Engineer: The target is an HTH hxlR-type domain-containing protein: MCRDEIVAGYRQWRERTGNNPHCPVRDVLDRMGDKWTTLIVITLAERPHRFSEIHRAVPDISRRMLTQTLRHLERDGMVLRQVFPTMPPSVEYRLTHLGESLLRPLAELIAWADGNHERIMAARVAYDAGSG

The starting nanobody, numbered sequentially along its chain, is: EVQLVESGGGLVQPGGSLTLSCAASGFTFSLYRMAWYRQAPGKKRELVAGIGVTGGTYYMDSVKGRFTISRDNAKNSVYLQMNSLRAEDTAVYYCAAIQLFASNPNYWGQGTLVTVSS

The two are predicted to dock like this:
């Protein structure tokens, strides 16, 4: 069963790494909790983009936040910033192989959330009515 | 510039049907959840139906079985098929776009009036 596999896998991982406070699973989950990070990764999954193209795809992000998010993704090896020798120089952002490897787990999580939205909302309503 | 343009509203008799359409531009449509809200005179705007980026749907209880939301990402459009209309469905209907992880709509249309009356 999937539950037993996850628990066994977690135990095996802990035994190999010990109780290291730098948990890679936690690092990824913390980053994925940032909505801008996830949206920009999904945007770049379609094709490389210039900064202005990303901003047009998700116009509700500020330019400052877009800059910060792209820097964090680049620092973590998820995004490659490419400078082309044009006049003026042109800059594109693209997913690295590492960044692309995140797309399948992310797509599965999004599909789960999307498919269960009605159940989650119904449960929330029931809780709020009981807790009052 | 972000635009959501509703169409298809009008006057219809009880028991009748209407299809609302919403054309979207100015953002990447496939990244946004879409929804229909409605506001009757003197009442709060309320969520009627929603559709997620992978097609998952949500309906308020009073419209389940009568209304169907759908989206066409190739046409950047969302639709609301409304069947078995009742007088209490009379309202201005608004198209809304919700960024994938947002709790509240980021963008709204201007609204289209639906009147259900004999």
């Amino acid at each position: 069963m999937c539950r037993d596999e996850i628990v066994a896998g977690y135990r095996q991982w802990r035994e190999r790494t010990g109780n290291n406070p730098h948990c890679p699973v936690r690092d990824v989950l913390d980053r994925m909790g940032d909505k801008w990070t996830t949206l920009i990764v999904i945007t770049l999954a379609e094709r490389p983009h210039r900064f202005s193209e990303i901003h047009r795809a998700v116009p509700d992000i500020s330019r400052r936040m877009l800059t910060q998010t792209l820097r964090h993704l680049e620092r973590d090896g998820m995004v490659l910033r490419q400078v082309f020798p044009t006049m003026p120089p042109s800059v594109e952002y693209r997913l690295t192989h590492l960044g692309e490897s995140l797309l399948r787990p992310l797509a599965e999580l999004i599909a789960w959330a999307d498919g269960n939205h009605e159940r989650i909302m119904a449960a929330r309503v029931a809780y709020d009515a009981g807790s009052g | 510039e972000v635009q959501l343009v509703e169409s298809g509203g009008g006057l219809v008799q009880p028991g009748g049907s209407l299809t609302l359409s919403c054309a979207a531009s100015g953002f990447t449509f496939s990244l946004y959840r879409m929804a229909w809200y409605r506001q009757a005179p003197g009442k709060k705007r309320e969520l009627v139906a929603g559709i997620g980026v992978t097609g998952g749907t949500y309906y308020m209880d009073s419209v389940k079985g009568r209304f169907t939301i759908s989206r066409d990402n190739a046409k950047n459009s969302v639709y609301l098929q409304m069947n078995s209309l009742r007088a209490e469905d009379t309202a201005v209907y608004y198209c809304a776009a919700i960024q994938l992880f947002a709790s509240n709509p980021n963008y709204w249309g201007q609204g289209t009036l639906v009147t259900v009356s004999s």

Analyst: Every structure and binding effect discussed here is predicted by computation, not measured.

Engineer: How does the binder fare with F101->E, in CDR3?

Analyst: It comes out far behind the starting design in the prediction. F101 rests against target K35 and T38, and with glutamate there, no reliable complex is predicted. Trading an aromatic ring for a charge probably costs packing that this variant cannot replace. The starting design remains the parent.

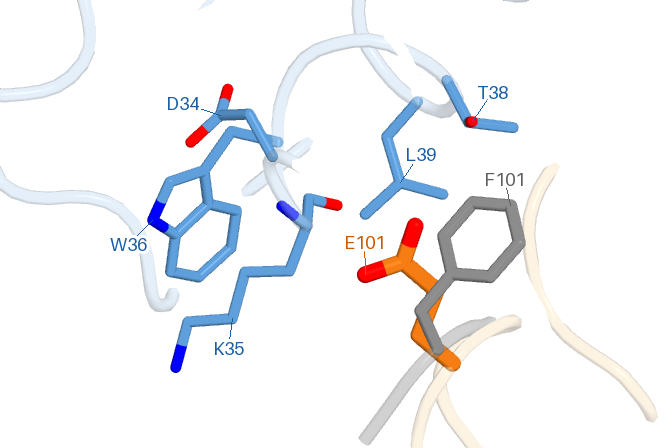
F101->E beside target K35, T38 and L39, with the old side chain gray, the new one orange and target residues blue. Throughout, dashed lines are the polar contacts of just the one model drawn; a bond that most other predictions lack is treated as absent in the text.

Engineer: What about S30->R + G52->R, in CDR1 and CDR2?

Analyst: That pair falls far behind the parent, with no dependable pose. Binder S30 has no lasting contact, while G52 just grazes target D114. Arginine could in principle pair with that aspartate, but a glycine site may lack the room. Neither mutation can be blamed separately.

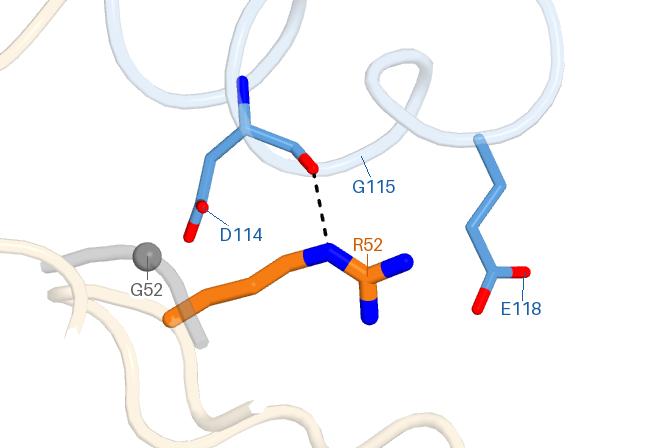
G52->R with target D114, G115 and E118.

Engineer: And T28->N, in CDR1?

Analyst: The prediction puts it about level, so the parent stays. Both residues lie against target A57 and make a backbone-to-backbone hydrogen bond with it. That bond needs no particular side chain, which may explain why another small polar residue serves as well.

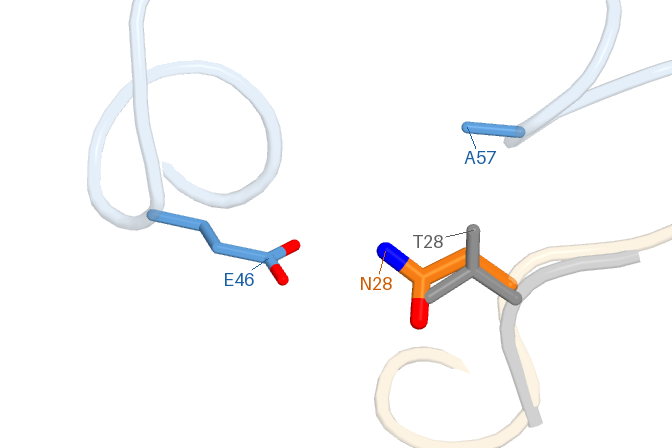
T28->N near target E46 and A57.

Engineer: What happens with G26->E + T54->P, in CDR1 and CDR2?

Analyst: The variant comes out far behind and cannot be placed confidently. Binder G26 only brushes target R56 and P59, but T54 sits against target D114 and hydrogen-bonds to it through both backbone and side chain. Proline has neither an amide hydrogen nor a hydroxyl to donate, a plausible cause, though the glutamate may contribute.

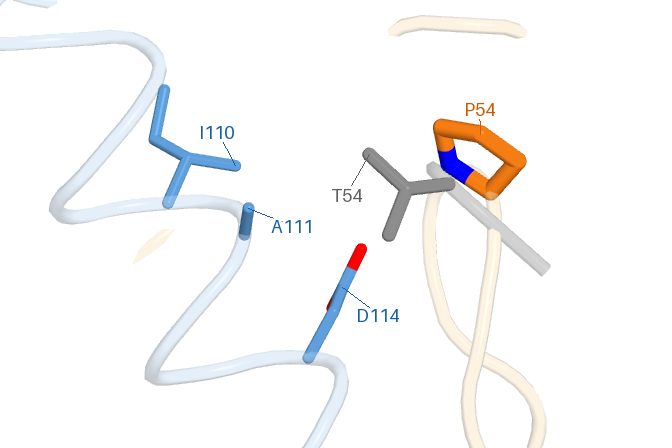
T54->P alongside target I110, A111 and D114.

Engineer: How about F27->S in CDR1 + L100->F in CDR3?

Analyst: They land far behind in the prediction, without a trustworthy pose. In the parent, F27 leans on target P59, and L100 nestles against target L39 and I110. Serine offers much less nonpolar surface, while phenylalanine may be too bulky for the leucine's place. Either could account for the drop.

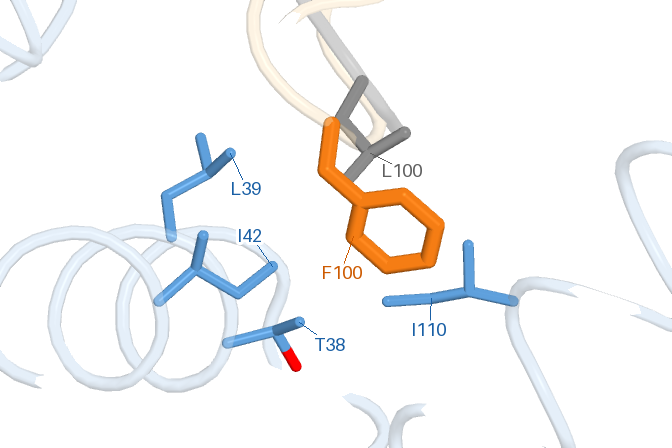
L100->F among target T38, L39, I42 and I110.

Engineer: What does Q99->N + F101->E do in CDR3?

Analyst: It comes out ahead and becomes the parent. Binder residue 99 keeps its hydrogen bond to target D60, but its packing moves from target W36 to L39. E101 touches target K35 and T38 as the ring did, reaches L39, and hydrogen-bonds to the backbone and side chain of T38. Target D60 also gains packing from binder Y32 and a hydrogen bond from binder N106.

Since F101->E alone falls far behind, the glutamate's effect depends on residue 99. Perhaps the shorter asparagine lets the loop settle where the carboxylate finds partners.

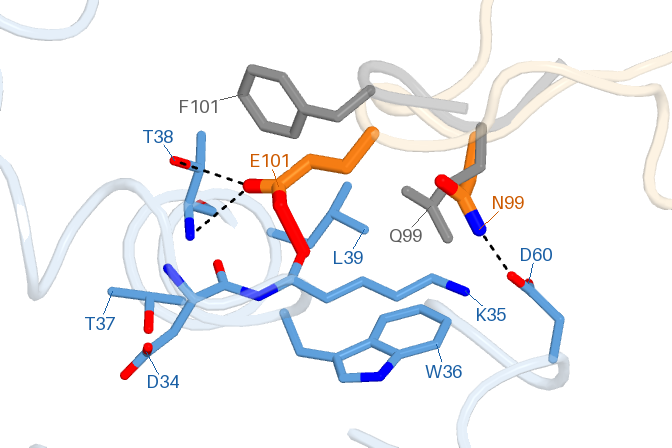
Q99->N + F101->E with target K35, W36, T38, L39 and D60.

Engineer: From that parent, what about T28->Y in CDR1 + N106->H in CDR3?

Analyst: This variant trails by a wide margin, and its placement is uncertain. Binder T28 holds target A57 through packing and a backbone bond, while N106 touches and hydrogen-bonds to target D60. The larger rings might disturb either site, but their effects cannot be separated.

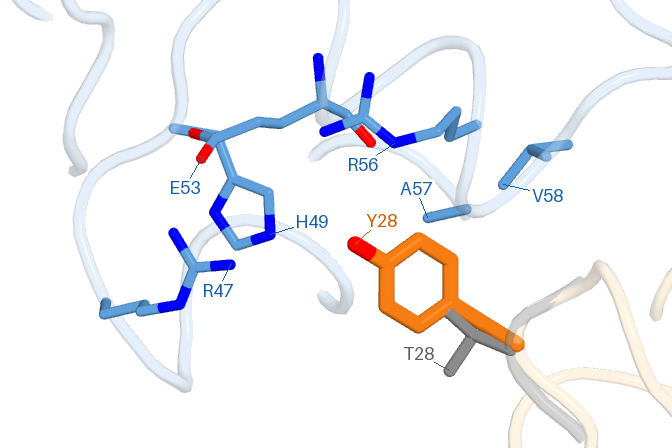
T28->Y, with the variant overlaid on the parent's pose, near target R56, A57 and V58.

Engineer: And G52->E, in CDR2?

Analyst: It comes out far behind, with no convincing complex. Binder G52 lies at the fringe of target D114, so glutamate could bring charge repulsion. But the variant with arginine here also falls far behind, albeit with a second mutation, and lack of space would fit both results.

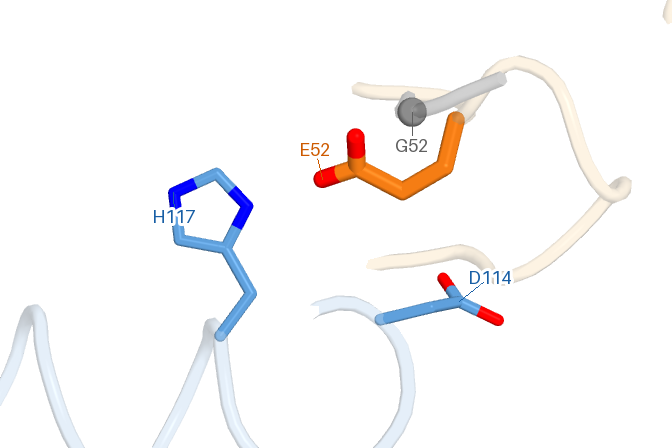
G52->E beside target D114 and H117.

Engineer: How does L100->Y, in CDR3, compare?

Analyst: The prediction places it far behind and finds no reliable pose. Binder L100 meets the nonpolar side chains of target L39 and I110. Tyrosine brings a broad, rigid ring and a polar hydroxyl. Taken with the phenylalanine variant, this suggests that the site suits an aliphatic side chain better than an aromatic one.

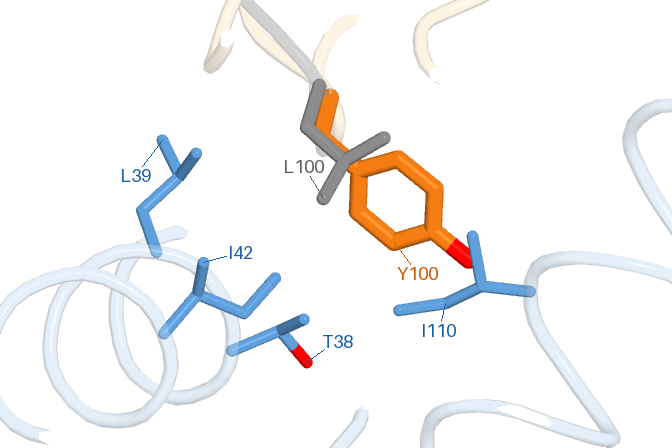
L100->Y with target T38, L39, I42 and I110.

Engineer: What about Y107->F, also in CDR3?

Analyst: That comes out ahead in the prediction and is carried forward. The tyrosine hydrogen-bonds to the backbone of target D60, whereas phenylalanine lies against both P59 and D60. Elsewhere, binder Y58 gains contact with target M121, and binder E101 loses its packing against target L39. Removing the hydroxyl may free the ring to settle on the proline, a common partner for aromatics.

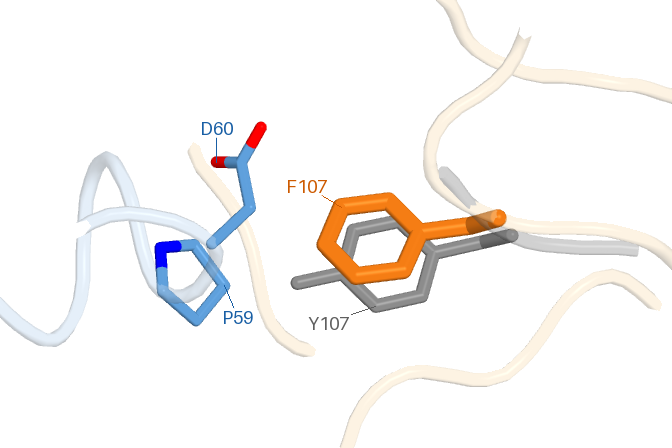
Y107->F next to target P59 and D60.

Engineer: Where does F27->L in CDR1 + L100->K in CDR3 land?

Analyst: Far behind the parent, with no pose to trust. Leucine might preserve some of the ring's contact with target P59, but lysine would put a charge against hydrophobic target L39 and I110. Burying that charge seems the likelier problem, though the pair does not prove it.

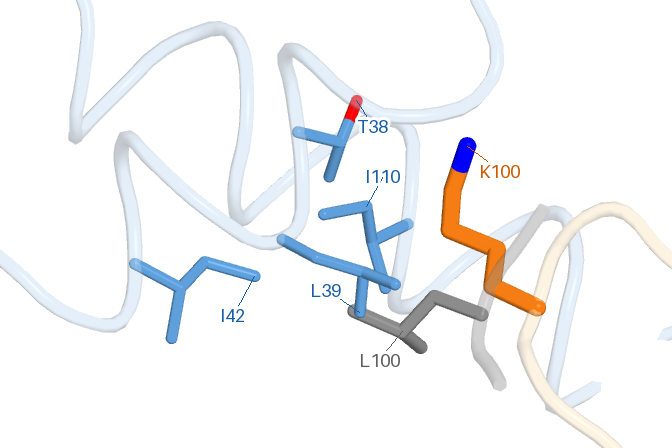
L100->K amid target T38, L39, I42 and I110.

Engineer: And S103->G + N104->G, within CDR3?

Analyst: The variant comes out behind. Neither position has a steady target contact before or after, and binder G55 and G56 actually gain backbone hydrogen bonds to target D114 relative to the parent. The contacts therefore don't explain the result. The added glycines might make CDR3 too flexible.

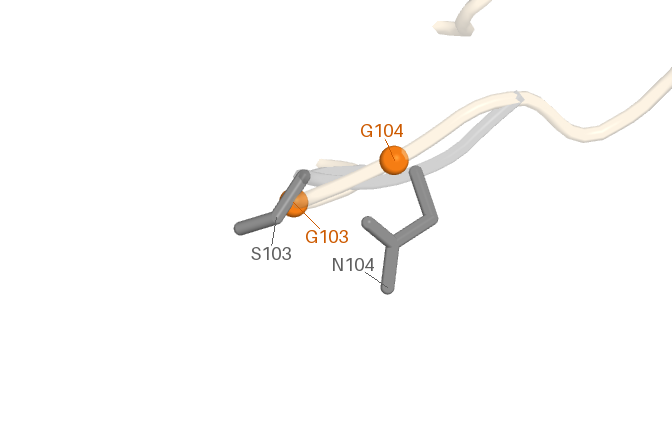
S103->G + N104->G, with no target residue near enough to draw.

Engineer: What does N106->K do in that loop?

Analyst: It comes out roughly even, and the parent is kept. Lysine still touches target D60, but loses the asparagine's hydrogen bond and forms no predicted salt bridge. Binder E101 meanwhile trades packing against target K35 for L39. An opposite charge beside the aspartate brings no evident benefit here.

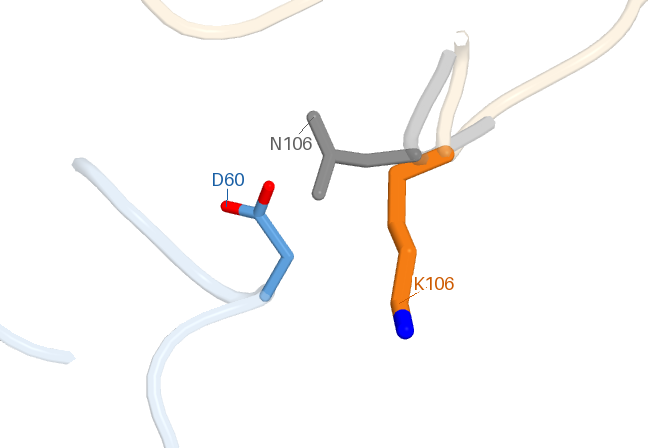
N106->K beside target D60.

Engineer: How about L31->R, in CDR1?

Analyst: It drops far behind in the prediction, leaving the binding mode unresolved. Binder L31 makes a hydrophobic contact with I42 on a target helix. Arginine is longer and charged, and probably cannot fit that surface while keeping its charge solvated.

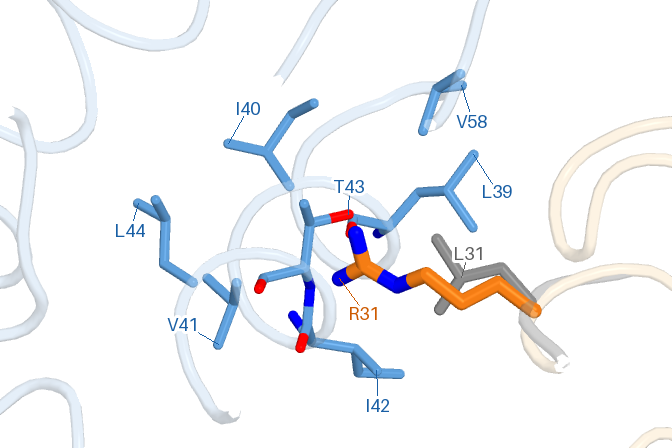
L31->R, with the variant superimposed on the parent's pose, near target L39, I42, T43 and V58.

Engineer: What happens with F27->D in CDR1 + E101->Q in CDR3?

Analyst: Together they come out far behind, with no dependable complex. Aspartate removes the ring that covers target P59. Binder E101 touches target K35 and T38, and hydrogen-bonds to T38 and the W36 backbone. Neutral glutamine may accept such bonds less well. Every variant replacing binder F27 so far trails badly, but each carries a second mutation.

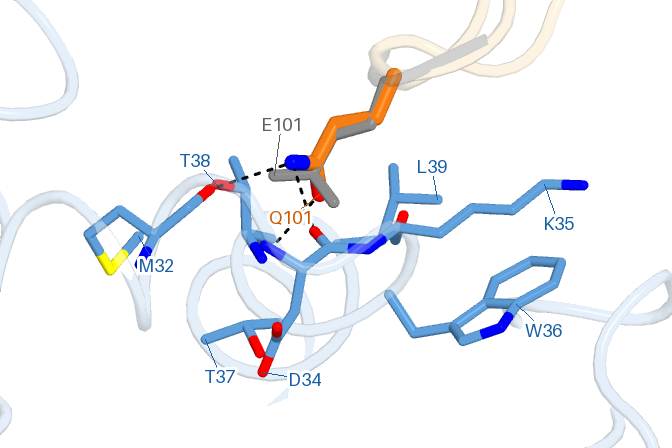
E101->Q with target K35, W36, T37 and T38.

Engineer: And Y59->R in CDR2 + N106->S in CDR3?

Analyst: This pair comes out ahead and becomes the parent. Binder Y59 scarcely reaches target E118, whereas R59 hydrogen-bonds to it through the binder's backbone, so its charge is not clearly the reason. Binder S106 preserves the packing and hydrogen bond with target D60.

Binder E101 gains bonds to the backbone of target T38 and L39, while giving up its bond to the T38 side chain and its packing against K35. Binder L100 loses contact with target I110. A better-seated glutamate may help, but neither mutation can take the credit alone.

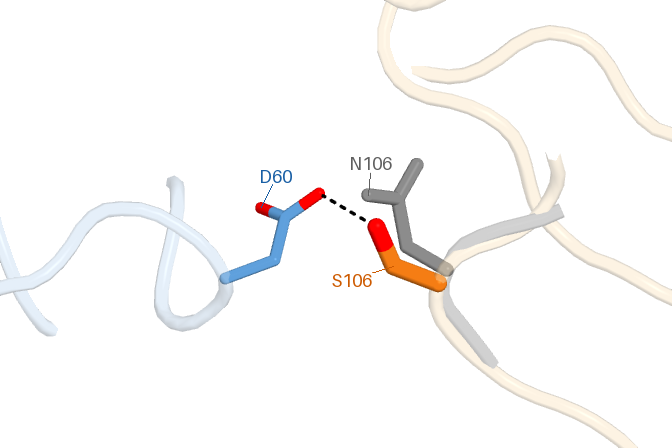
N106->S next to target D60.

Engineer: Which design is best overall?

Analyst: The one carrying Y59->R + Q99->N + F101->E + N106->S + Y107->F. It comes out far ahead of the start in the prediction, with moderate confidence in its interface. Its sequence is: EVQLVESGGGLVQPGGSLTLSCAASGFTFSLYRMAWYRQAPGKKRELVAGIGVTGGTYRMDSVKGRFTISRDNAKNSVYLQMNSLRAEDTAVYYCAAINLEASNPSFWGQGTLVTVSS

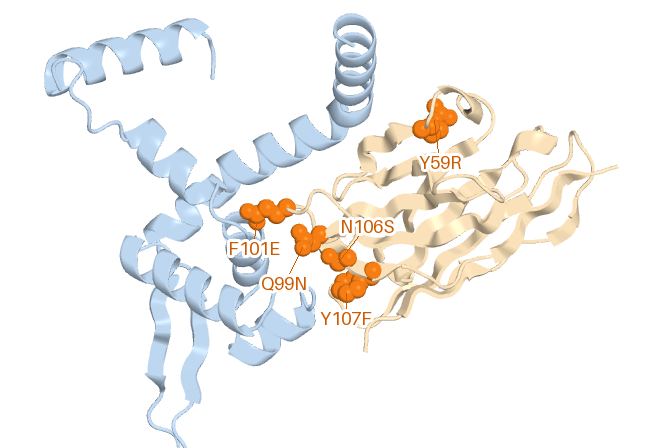
The whole final complex, with the target pale blue, the binder pale orange and side chains changed from the start as orange spheres.

Engineer: So what does this target want from a binder?

Analyst: In CDR3, the predictions favor glutamate at 101, provided asparagine accompanies it at 99. The glutamate hydrogen-bonds to the target backbone from W36 through L39, at the start of a helix, where exposed amide groups generally suit a negative charge. Nearby, they favor leucines at binder 31 and 100, both against target L39, with 31 also covering target I42 and T43.

Target D60 takes hydrogen bonds from binder Y32, N99 and S106, while the rings of binder F27 and F107 lie against target P59. A small polar residue at binder 28 preserves the backbone bond to target A57. In CDR2, binder V53 and T54 hydrogen-bond to target D114. Target E118 meets binder Y58, the R59 backbone and a salt bridge from framework K64.

The predictions argue against arginine at binder 31, aromatic or charged residues at 100, and large side chains in place of G52. On the weaker evidence of paired mutations, they also discourage proline at 54, replacing F27, and glycines at 103 and 104.